Antibody variants against a helix-turn-helix protein from Negativicutes

The target is a helix-turn-helix protein from Negativicutes, possibly one domain of a longer chain. The site is mostly helical, centred on one helix and the loop that follows it, with a contribution from near the C-terminus.

Target sequence: MFAMRYKQIGAKIVYYRMLKSMTQEQLAEKAGISASYLSKIEHGKYAKNLPFTTLLLIAQALDVDVCEIIKE

Starting antibody Fv: VH: QVQLVQSGAEVKKPGASVKVSCKASGYTSNNYIMNWVRQAPGQGLEWMGDISIEYGSTQYDKKFQGRVTMTRDTSISTAYMELSRLRSDDTAVYYCARTYLDVEDNTLQEVWGQGTTVTVSS VL: DIQMTQSPSFLSASVGDRVTITCRASQGINKNLAWYQQKPEKAPKRLIYAASNLESGVPSRFSGSGSGTEFTLTISSLQPEDFATYYCQQLFLYPLTFGQGTKLEIK

Here is the predicted structure of the unmutated complex.
């Protein structure tokens, strides 16, 4: 089910953000999105309607391949 | 203030297992990663692996794959690292470490446990 | 695996000296590097993250620079409490390897 995949994507973003020692505010700023929007993405609440371009910006800000965020 | 308190020193024989605990206090969120790092006597730091506390997913260094298991129990804010089939070169101090958000200045800080000495001798 | 090589392995210096420790990665890691200080019988303490960002509470005499494969930790005016072993760690690819360490001693 896609809802679980969106929660997994959010968890991967949190995982890499913590690995890179970034706050939600720091990642949101670097990715060009609001901290509130990033929080929803991380919790899987915006994942149903999450543009792929937003994932690319987050991955770029984290300095990880976007494939690492979307794979299981 | 977040603190990590590890279980006490252990003396083991080759072939045995050891399970080190790392209890977090002063913070209730499970949205973090616990790292495990060891240091043999007189040697450098060696990353062993990590675990997502919220989801339980793990990453291990291949050196320990098949011998290490990292788990957590969120109900008591405790992470565990278990190393099996111990040998003498597993003698080391084992550390847990994590980041946390300092709410006073909204910055991420890093905290380490005090270390757990594991001695493997025949 | 990404190998992290520090130089020098051993450094003797006096209070007040400017000290530079280098770390080289076997492949590019962008700015995904942290520096740690460890005193005898103590857990490591992170000084620098993301190559150049000073950890909160760390004295401003510490600084980090570099990108790609070459990184430096600089102590602008060495203090007595700075005599320790220093490690770099890459956070780009698993396993998250440490350098072998640089032991900084009093001359």
């Amino acid at each position: 089910m896609f809802a679980m995949r969106y929660k997994q994507i959010g968890a991967k973003i949190v995982y890499y953000r913590m690995l890179k020692s970034m706050t939600q505010e720091q990642l949101a700023e670097k990715a060009g999105i609001s901290a509130s929007y990033l929080s929803k993405i991380e919790h899987g609440k915006y994942a149903k309607n999450l543009p792929f371009t937003t994932l690319l910006l987050i991955a770029q800000a984290l300095d990880v391949d976007v494939c690492e965020i979307i794979k299981e | 203030q977040v603190q990590l308190v590890q279980s006490g020193a252990e003396v083991k024989k080759p072939g045995a297992s050891v399970k080190v605990s790392c209890k977090a206090s002063g913070y209730t969120s499970n949205n973090y990663i616990m790292n495990w790092v060891r240091q043999a006597p007189g040697q450098g730091l060696e990353w062993m692996g990590d675990i997502s506390i919220e989801y339980g997913s793990t990453q291990y260094d291949k050196k320990f794959q098949g011998r290490v298991t990292m788990t957590r129990d969120t109900s008591i804010s405790t992470a565990y690292m278990e190393l099996s089939r111990l040998r003498s070169d597993d003698t080391a101090v084992y550390y847990c470490a994590r980041t946390y958000l300092d709410v006073e200045d909204n910055t991420l800080q890093e905290v380490w446990g005090q270390g757990t000495t594991v001695t493997v001798s025949s | 695996d990404i190998q992290m090589t520090q130089s020098p392995s051993f450094l003797s210096a006096s209070v007040g000296d400017r000290v530079t420790i280098t770390c080289r990665a076997s492949q590019g890691i962008n700015k995904n590097l942290a520096w740690y200080q460890q005193k005898p019988e103590k857990a490591p303490k992170r000084l620098i993250y993301a190559a150049s960002n000073l950890e909160s509470g760390v004295p401003s005499r510490f600084s980090g620079s570099g990108s790609g494969t070459e990184f430096t930790l600089t102590i602008s005016s060495l203090q007595p409490e700075d005599f320790a072993t220093y490690y770099c760690q890459q956070l780009f690819l698993y396993p998250l390897t440490f350098g072998q360490g640089t032991k900084l001693e009093i001359k």

All structures and outcomes here come from computation, and none from experiment. Numbering is sequential along each chain; antibody residues are marked heavy or light, and the rest are the target's.

At the start, the heavy chain covers A11, Y15, M18 and the loop from S21 to T23, while the light chain meets Y15, L19, K20, S21 and D63. Each round mutates the working design, meaning the best so far, and is judged against it.

1. Light N32Q lengthens a CDR-L1 asparagine that rests against K20 and hydrogen-bonds to both K20 and D63. The mutation is computed to be unfavorable, and the starting design stays. The variant cannot be placed reliably on the target. Glutamine keeps the amide, so its extra methylene may push that group out of register with its two partners.

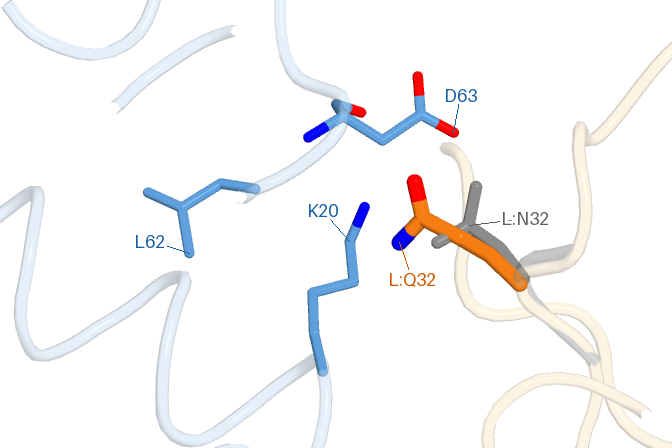
Light N32Q overlaid on the earlier pose near K20, L62 and D63, with the old side chain gray, the new one orange and target residues blue. Here and below, any dashes link polar atoms that lie close in one sampled model; the discussion ignores those that don't recur across predictions.

2. Heavy L108I moves the branch point of a CDR-H3 side chain lying against S21, M22 and T23. This is computed to be favorable and enters the working design. Isoleucine keeps those contacts and adds M18, suggesting that its shape better fits the corner where helix turns into loop.

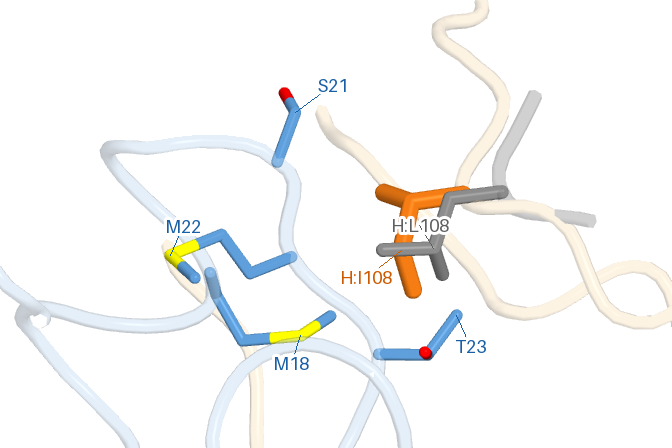
Heavy L108I with target M18, S21, M22 and T23.

3. Heavy Y55D/light N30H replaces a CDR-H2 ring resting on A11 and a CDR-L1 amide hydrogen-bonded to D63. The pair is computed to be strongly unfavorable and is dropped. No dependable pose emerges. A carboxylate would be a poor partner for the A11 methyl, but the histidine could also be responsible.

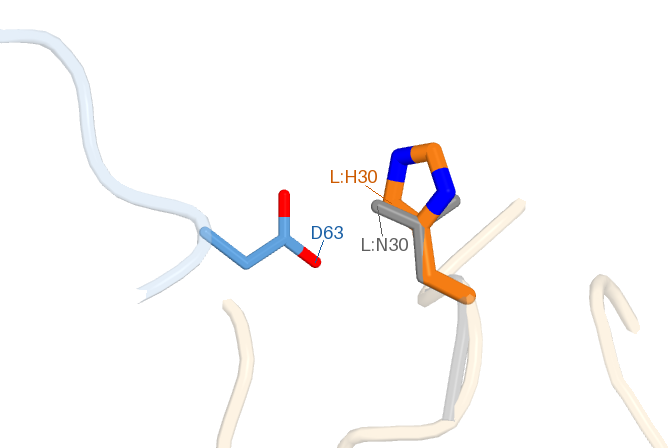
Light N30H superposed on the earlier pose beside target D63.

4. In heavy T99M/light Y49L, the CDR-H3 threonine only grazes M18 and S21, while the framework tyrosine lies against S21. The computed result is strongly unfavorable, leaving the working design as it is. The antibody's placement becomes uncertain, so crowding by methionine and loss of the flat ring over S21 are only guesses at the cause.

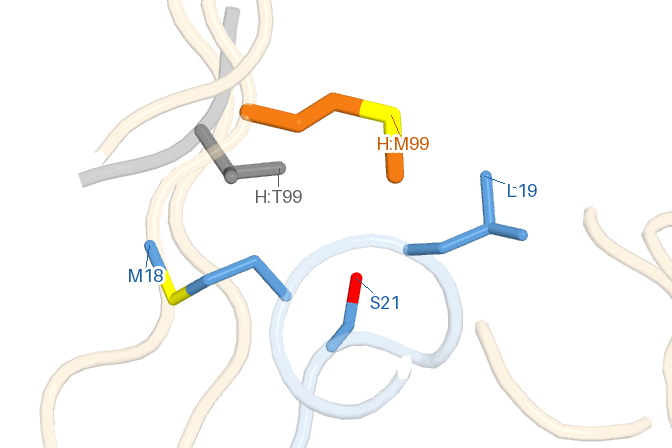
Heavy T99M, set onto the earlier pose, with target M18, L19 and S21.

5. Light Y94L exchanges a CDR-L3 tyrosine that leans on Y15 and hydrogen-bonds to it. The mutation is computed to be favorable and is carried forward. Leucine only brushes Y15 and Y16, and heavy N31 loses its packing against V14. The contacts do not explain the gain, though a smaller side chain may be easier to accommodate here.

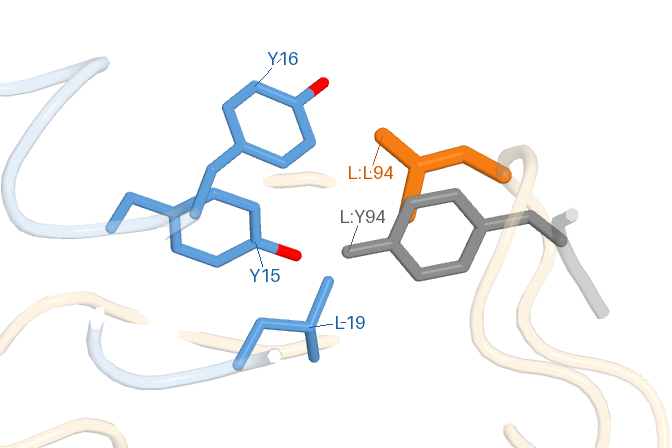
Light Y94L near target Y15, Y16 and L19.

6. Light N30R puts a positive charge where asparagine touches and hydrogen-bonds to D63. It is computed to be about neutral, and the asparagine stays. Arginine forms a salt bridge with D63, light F92 comes against D63 too, and the light L91 backbone gains a hydrogen bond to K20. The cost of desolvating and ordering a long charged side chain may cancel these additions.

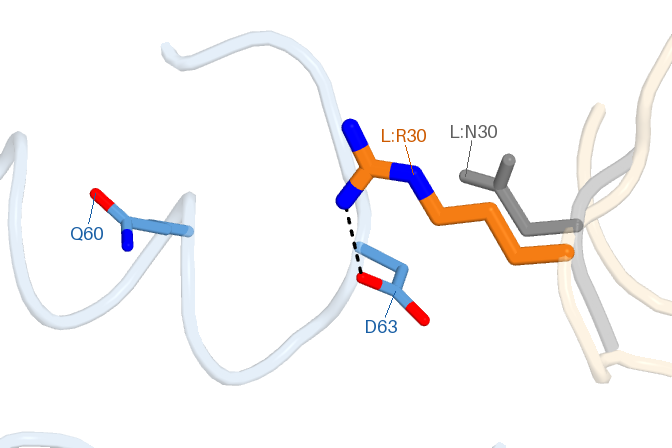
Light N30R with target Q60 and D63.

7. Heavy D50M/light N30R repeats that mutation beside D63 and also replaces the CDR-H2 aspartate that contacts and hydrogen-bonds to Y15. Together they are computed to be strongly unfavorable, and neither is kept. The model finds no convincing pose. Since the arginine alone is neutral, suspicion falls on methionine, a poor substitute for a carboxylate as partner to the tyrosine hydroxyl.

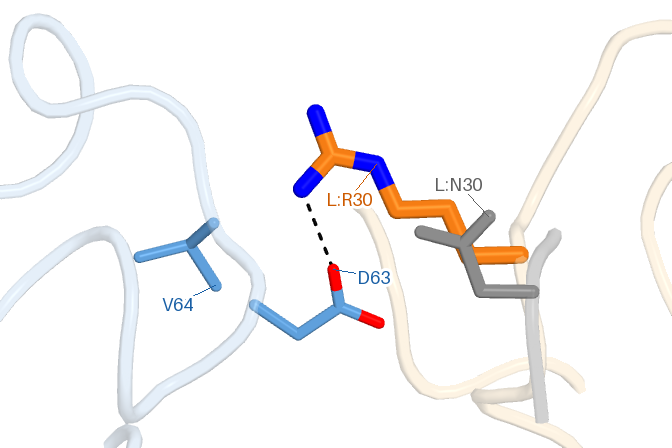
Light N30R with target D63 and V64.

8. Heavy I33D/T99F changes the CDR-H1 isoleucine covering Y15 and M18, along with the threonine at the fringe of M18. This round is computed to be strongly unfavorable and is set aside. The antibody adopts a different pose: heavy D33 contacts P51 and T53 and hydrogen-bonds to the T53 side chain and the backbone from F52 to T54, while heavy F99 meets F52. A charge facing the original hydrophobic patch plausibly drives the move, although the added ring may contribute.

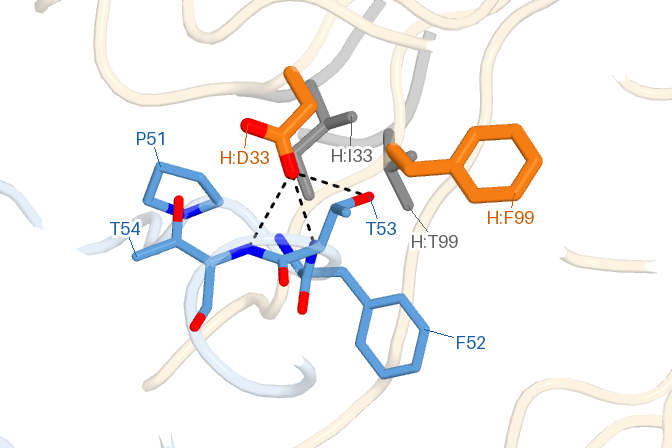
Heavy I33D/T99F with target P51, F52, T53 and T54, the old binder superposed on the new pose.

9. Heavy N31M/light L94R alters two lightly engaged residues, the first near V14, R17 and M18, the second near Y15 and Y16. The combination is computed to be unfavorable and is not retained. Methionine reaches V14, and arginine lies on Y15, hydrogen-bonds to Y15 and Y16, and forms a salt bridge with E68. However, light L96 comes off L19, so the new polar contacts may be bought at the expense of hydrophobic packing.

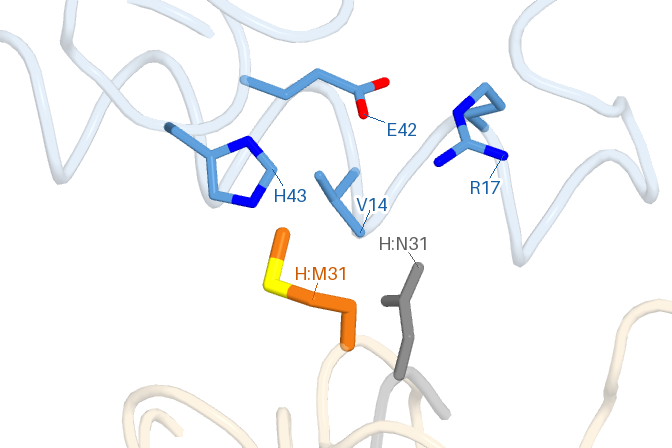
Heavy N31M among target V14, R17, E42 and H43.

10. Heavy L101F enlarges a CDR-H3 leucine that just skims M18 and T23. The computed effect is unfavorable, so leucine remains. The ring does settle against T23, but a small, partly polar threonine probably offers too little surface to repay the added bulk.

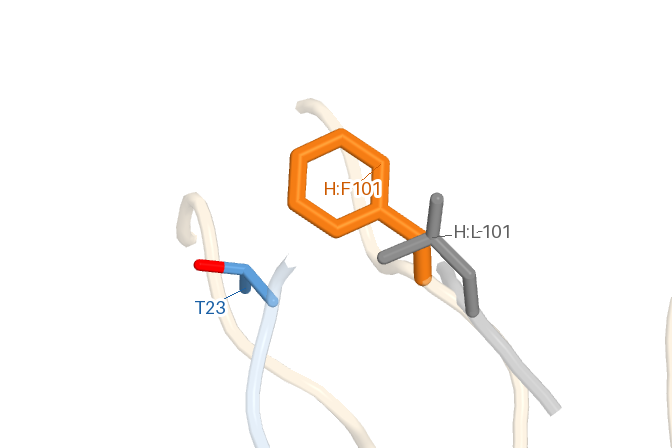
Heavy L101F beside target T23.

11. Heavy I108T swaps the isoleucine, now resting on M18, S21 and M22, for a smaller, polar residue that is also beta-branched. It is computed to be strongly unfavorable and is discarded. Only the S21 contact survives. Branching alone is evidently insufficient, and the position seems to need enough hydrocarbon to reach the methionine surface.

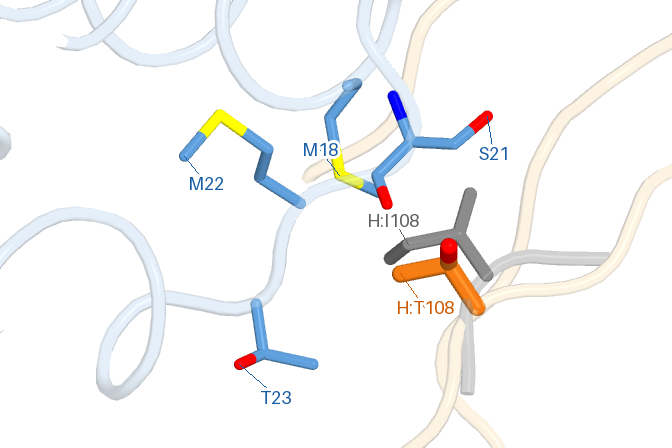
Heavy I108T with target M18, S21, M22 and T23.

12. Heavy I108S/light L91E shortens the same isoleucine and puts a charge in place of the CDR-L3 leucine covering L19. Computed to be strongly unfavorable, the pair goes no further. There is no trustworthy pose to inspect. Serine probably shares threonine's shortcoming, and burying glutamate against L19 should be costly, but their effects cannot be separated.

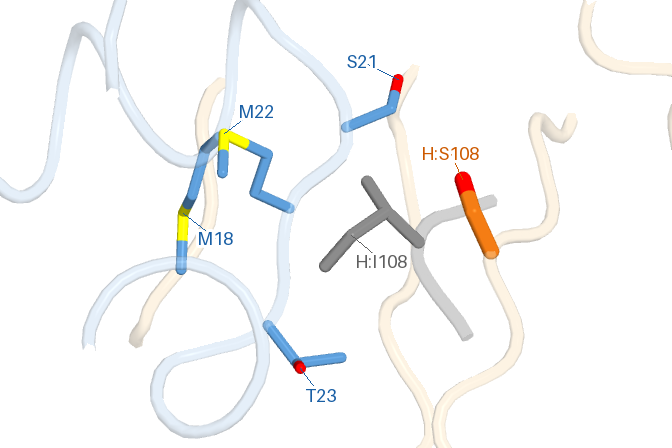
Heavy I108S near target M18, S21, M22 and T23.

13. Heavy S57L/N106D changes a CDR-H2 serine with no consistent target contact and a CDR-H3 asparagine at the edge of T23 and E25. The pair is computed to be favorable, and both join the working design. Heavy L57 lies against A11 and K12, while heavy D106 sits near the like charge of E25. Heavy T99 takes over the M18 contact from heavy I108, and the light L91 backbone hydrogen-bonds to K20. The leucine's new packing is the more natural explanation, but neither mutation is tested alone.

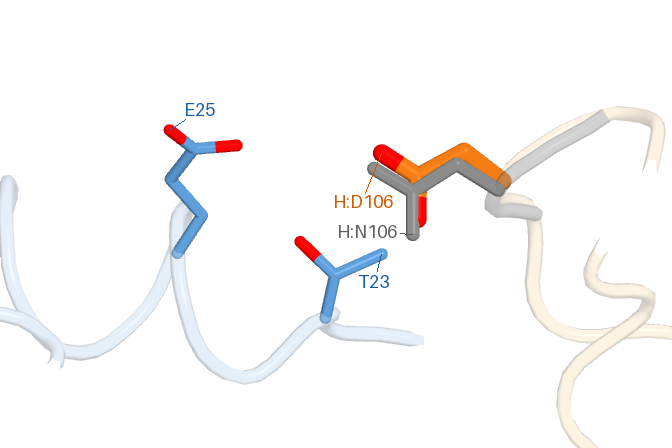
Heavy N106D with target T23 and E25.

14. Light L93F places a ring at a CDR-L3 position that scarcely reaches E68. The computed outcome is essentially unchanged, and the working design keeps its leucine. Phenylalanine makes fuller contact with E68, but an aromatic ring probably gains little from a charged partner.

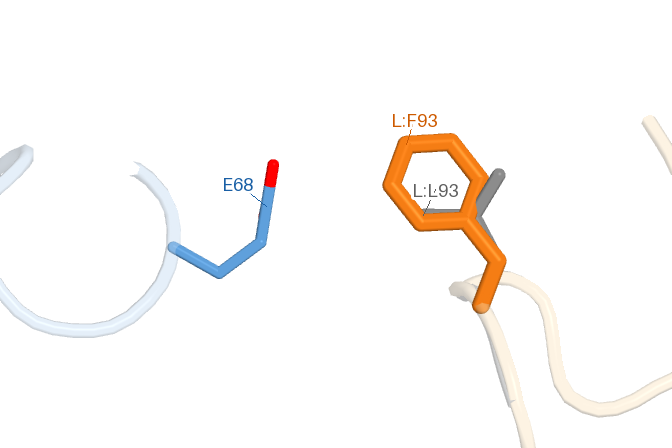
Light L93F beside target E68.

15. Heavy T99Y/light N32W puts aromatics in place of the threonine on M18 and the asparagine bridging K20 and D63. This is computed to be unfavorable and is not adopted. Tyrosine spans M18 and L19, and tryptophan touches K20 and D63, keeping a hydrogen bond to D63. Yet K20 loses its hydrogen bonds to light position 32 and the light L91 backbone, and light N30 no longer packs against D63. The added surface seemingly cannot make up for the disturbed polar network.

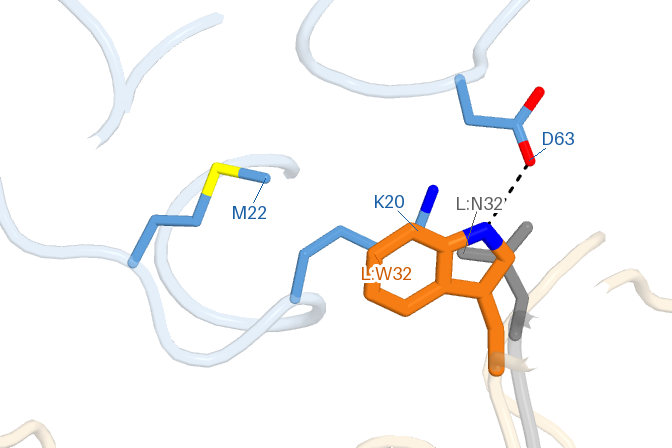
Light N32W with target K20, M22 and D63.

16. Heavy Y32F/light N32D removes the hydroxyl from a CDR-H1 tyrosine that grazes M18 and turns the amide between K20 and D63 into an acid. The result is computed to be strongly unfavorable, and the working design stands. Heavy F32 remains peripheral, while light D32 forms a salt bridge with K20 but also lies against D63. Heavy I33 gains contact with L19, and heavy I108 with M18 and T23. Repulsion between the two carboxylates likely outweighs these gains, though the pairing leaves that unproven.

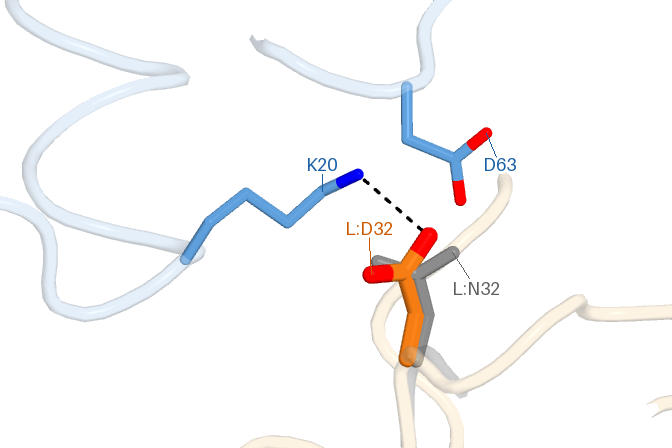
Light N32D with target K20 and D63.

The best design in the series is that of round 13, carrying heavy S57L/N106D/L108I and light Y94L. It is computed to be far more favorable than the start, and its interface is predicted with confidence.

Final sequence: VH: QVQLVQSGAEVKKPGASVKVSCKASGYTSNNYIMNWVRQAPGQGLEWMGDISIEYGLTQYDKKFQGRVTMTRDTSISTAYMELSRLRSDDTAVYYCARTYLDVEDDTIQEVWGQGTTVTVSS VL: DIQMTQSPSFLSASVGDRVTITCRASQGINKNLAWYQQKPEKAPKRLIYAASNLESGVPSRFSGSGSGTEFTLTISSLQPEDFATYYCQQLFLLPLTFGQGTKLEIK

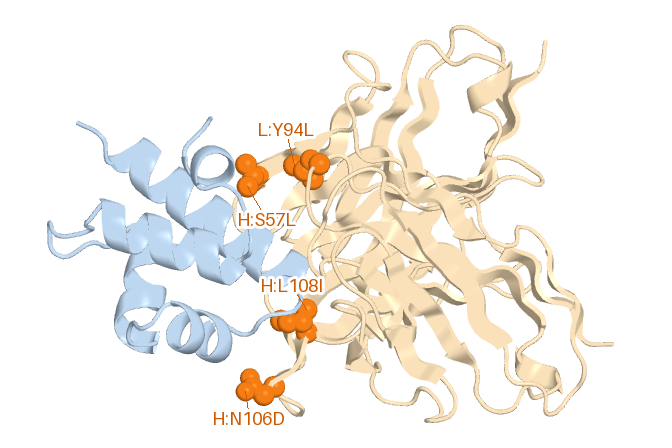
The final complex, with the target pale blue, the binder pale orange and side chains that differ from the start as orange spheres.

For this target, the predictions favor aliphatic cover over the helix and adjoining loop: heavy I33 on Y15 and M18, light L91 and L96 on L19, and heavy I108 on S21 and M22. At heavy 108, isoleucine ranks above leucine and far above threonine; at light 94, leucine ranks above tyrosine. Heavy Y55 and L57 extend the cover to A11, although the leucine is supported only in combination with heavy D106.

At the polar contacts, the predictions favor short, well-matched partners: heavy D50 for Y15, light N30 for D63, and the neutral amide of light N32 between the opposite charges of K20 and D63. Framework residues light R46 and Y49 hold S21.

The variants predicted to fare poorly put acids against hydrophobic patches or beside D63, shrink heavy 108, or add bulk at heavy 101, light 32 or heavy 99, with the evidence on acids and heavy 99 coming only from paired mutations. An extra salt bridge or hydrogen bond is not in itself a reason to expect tighter binding.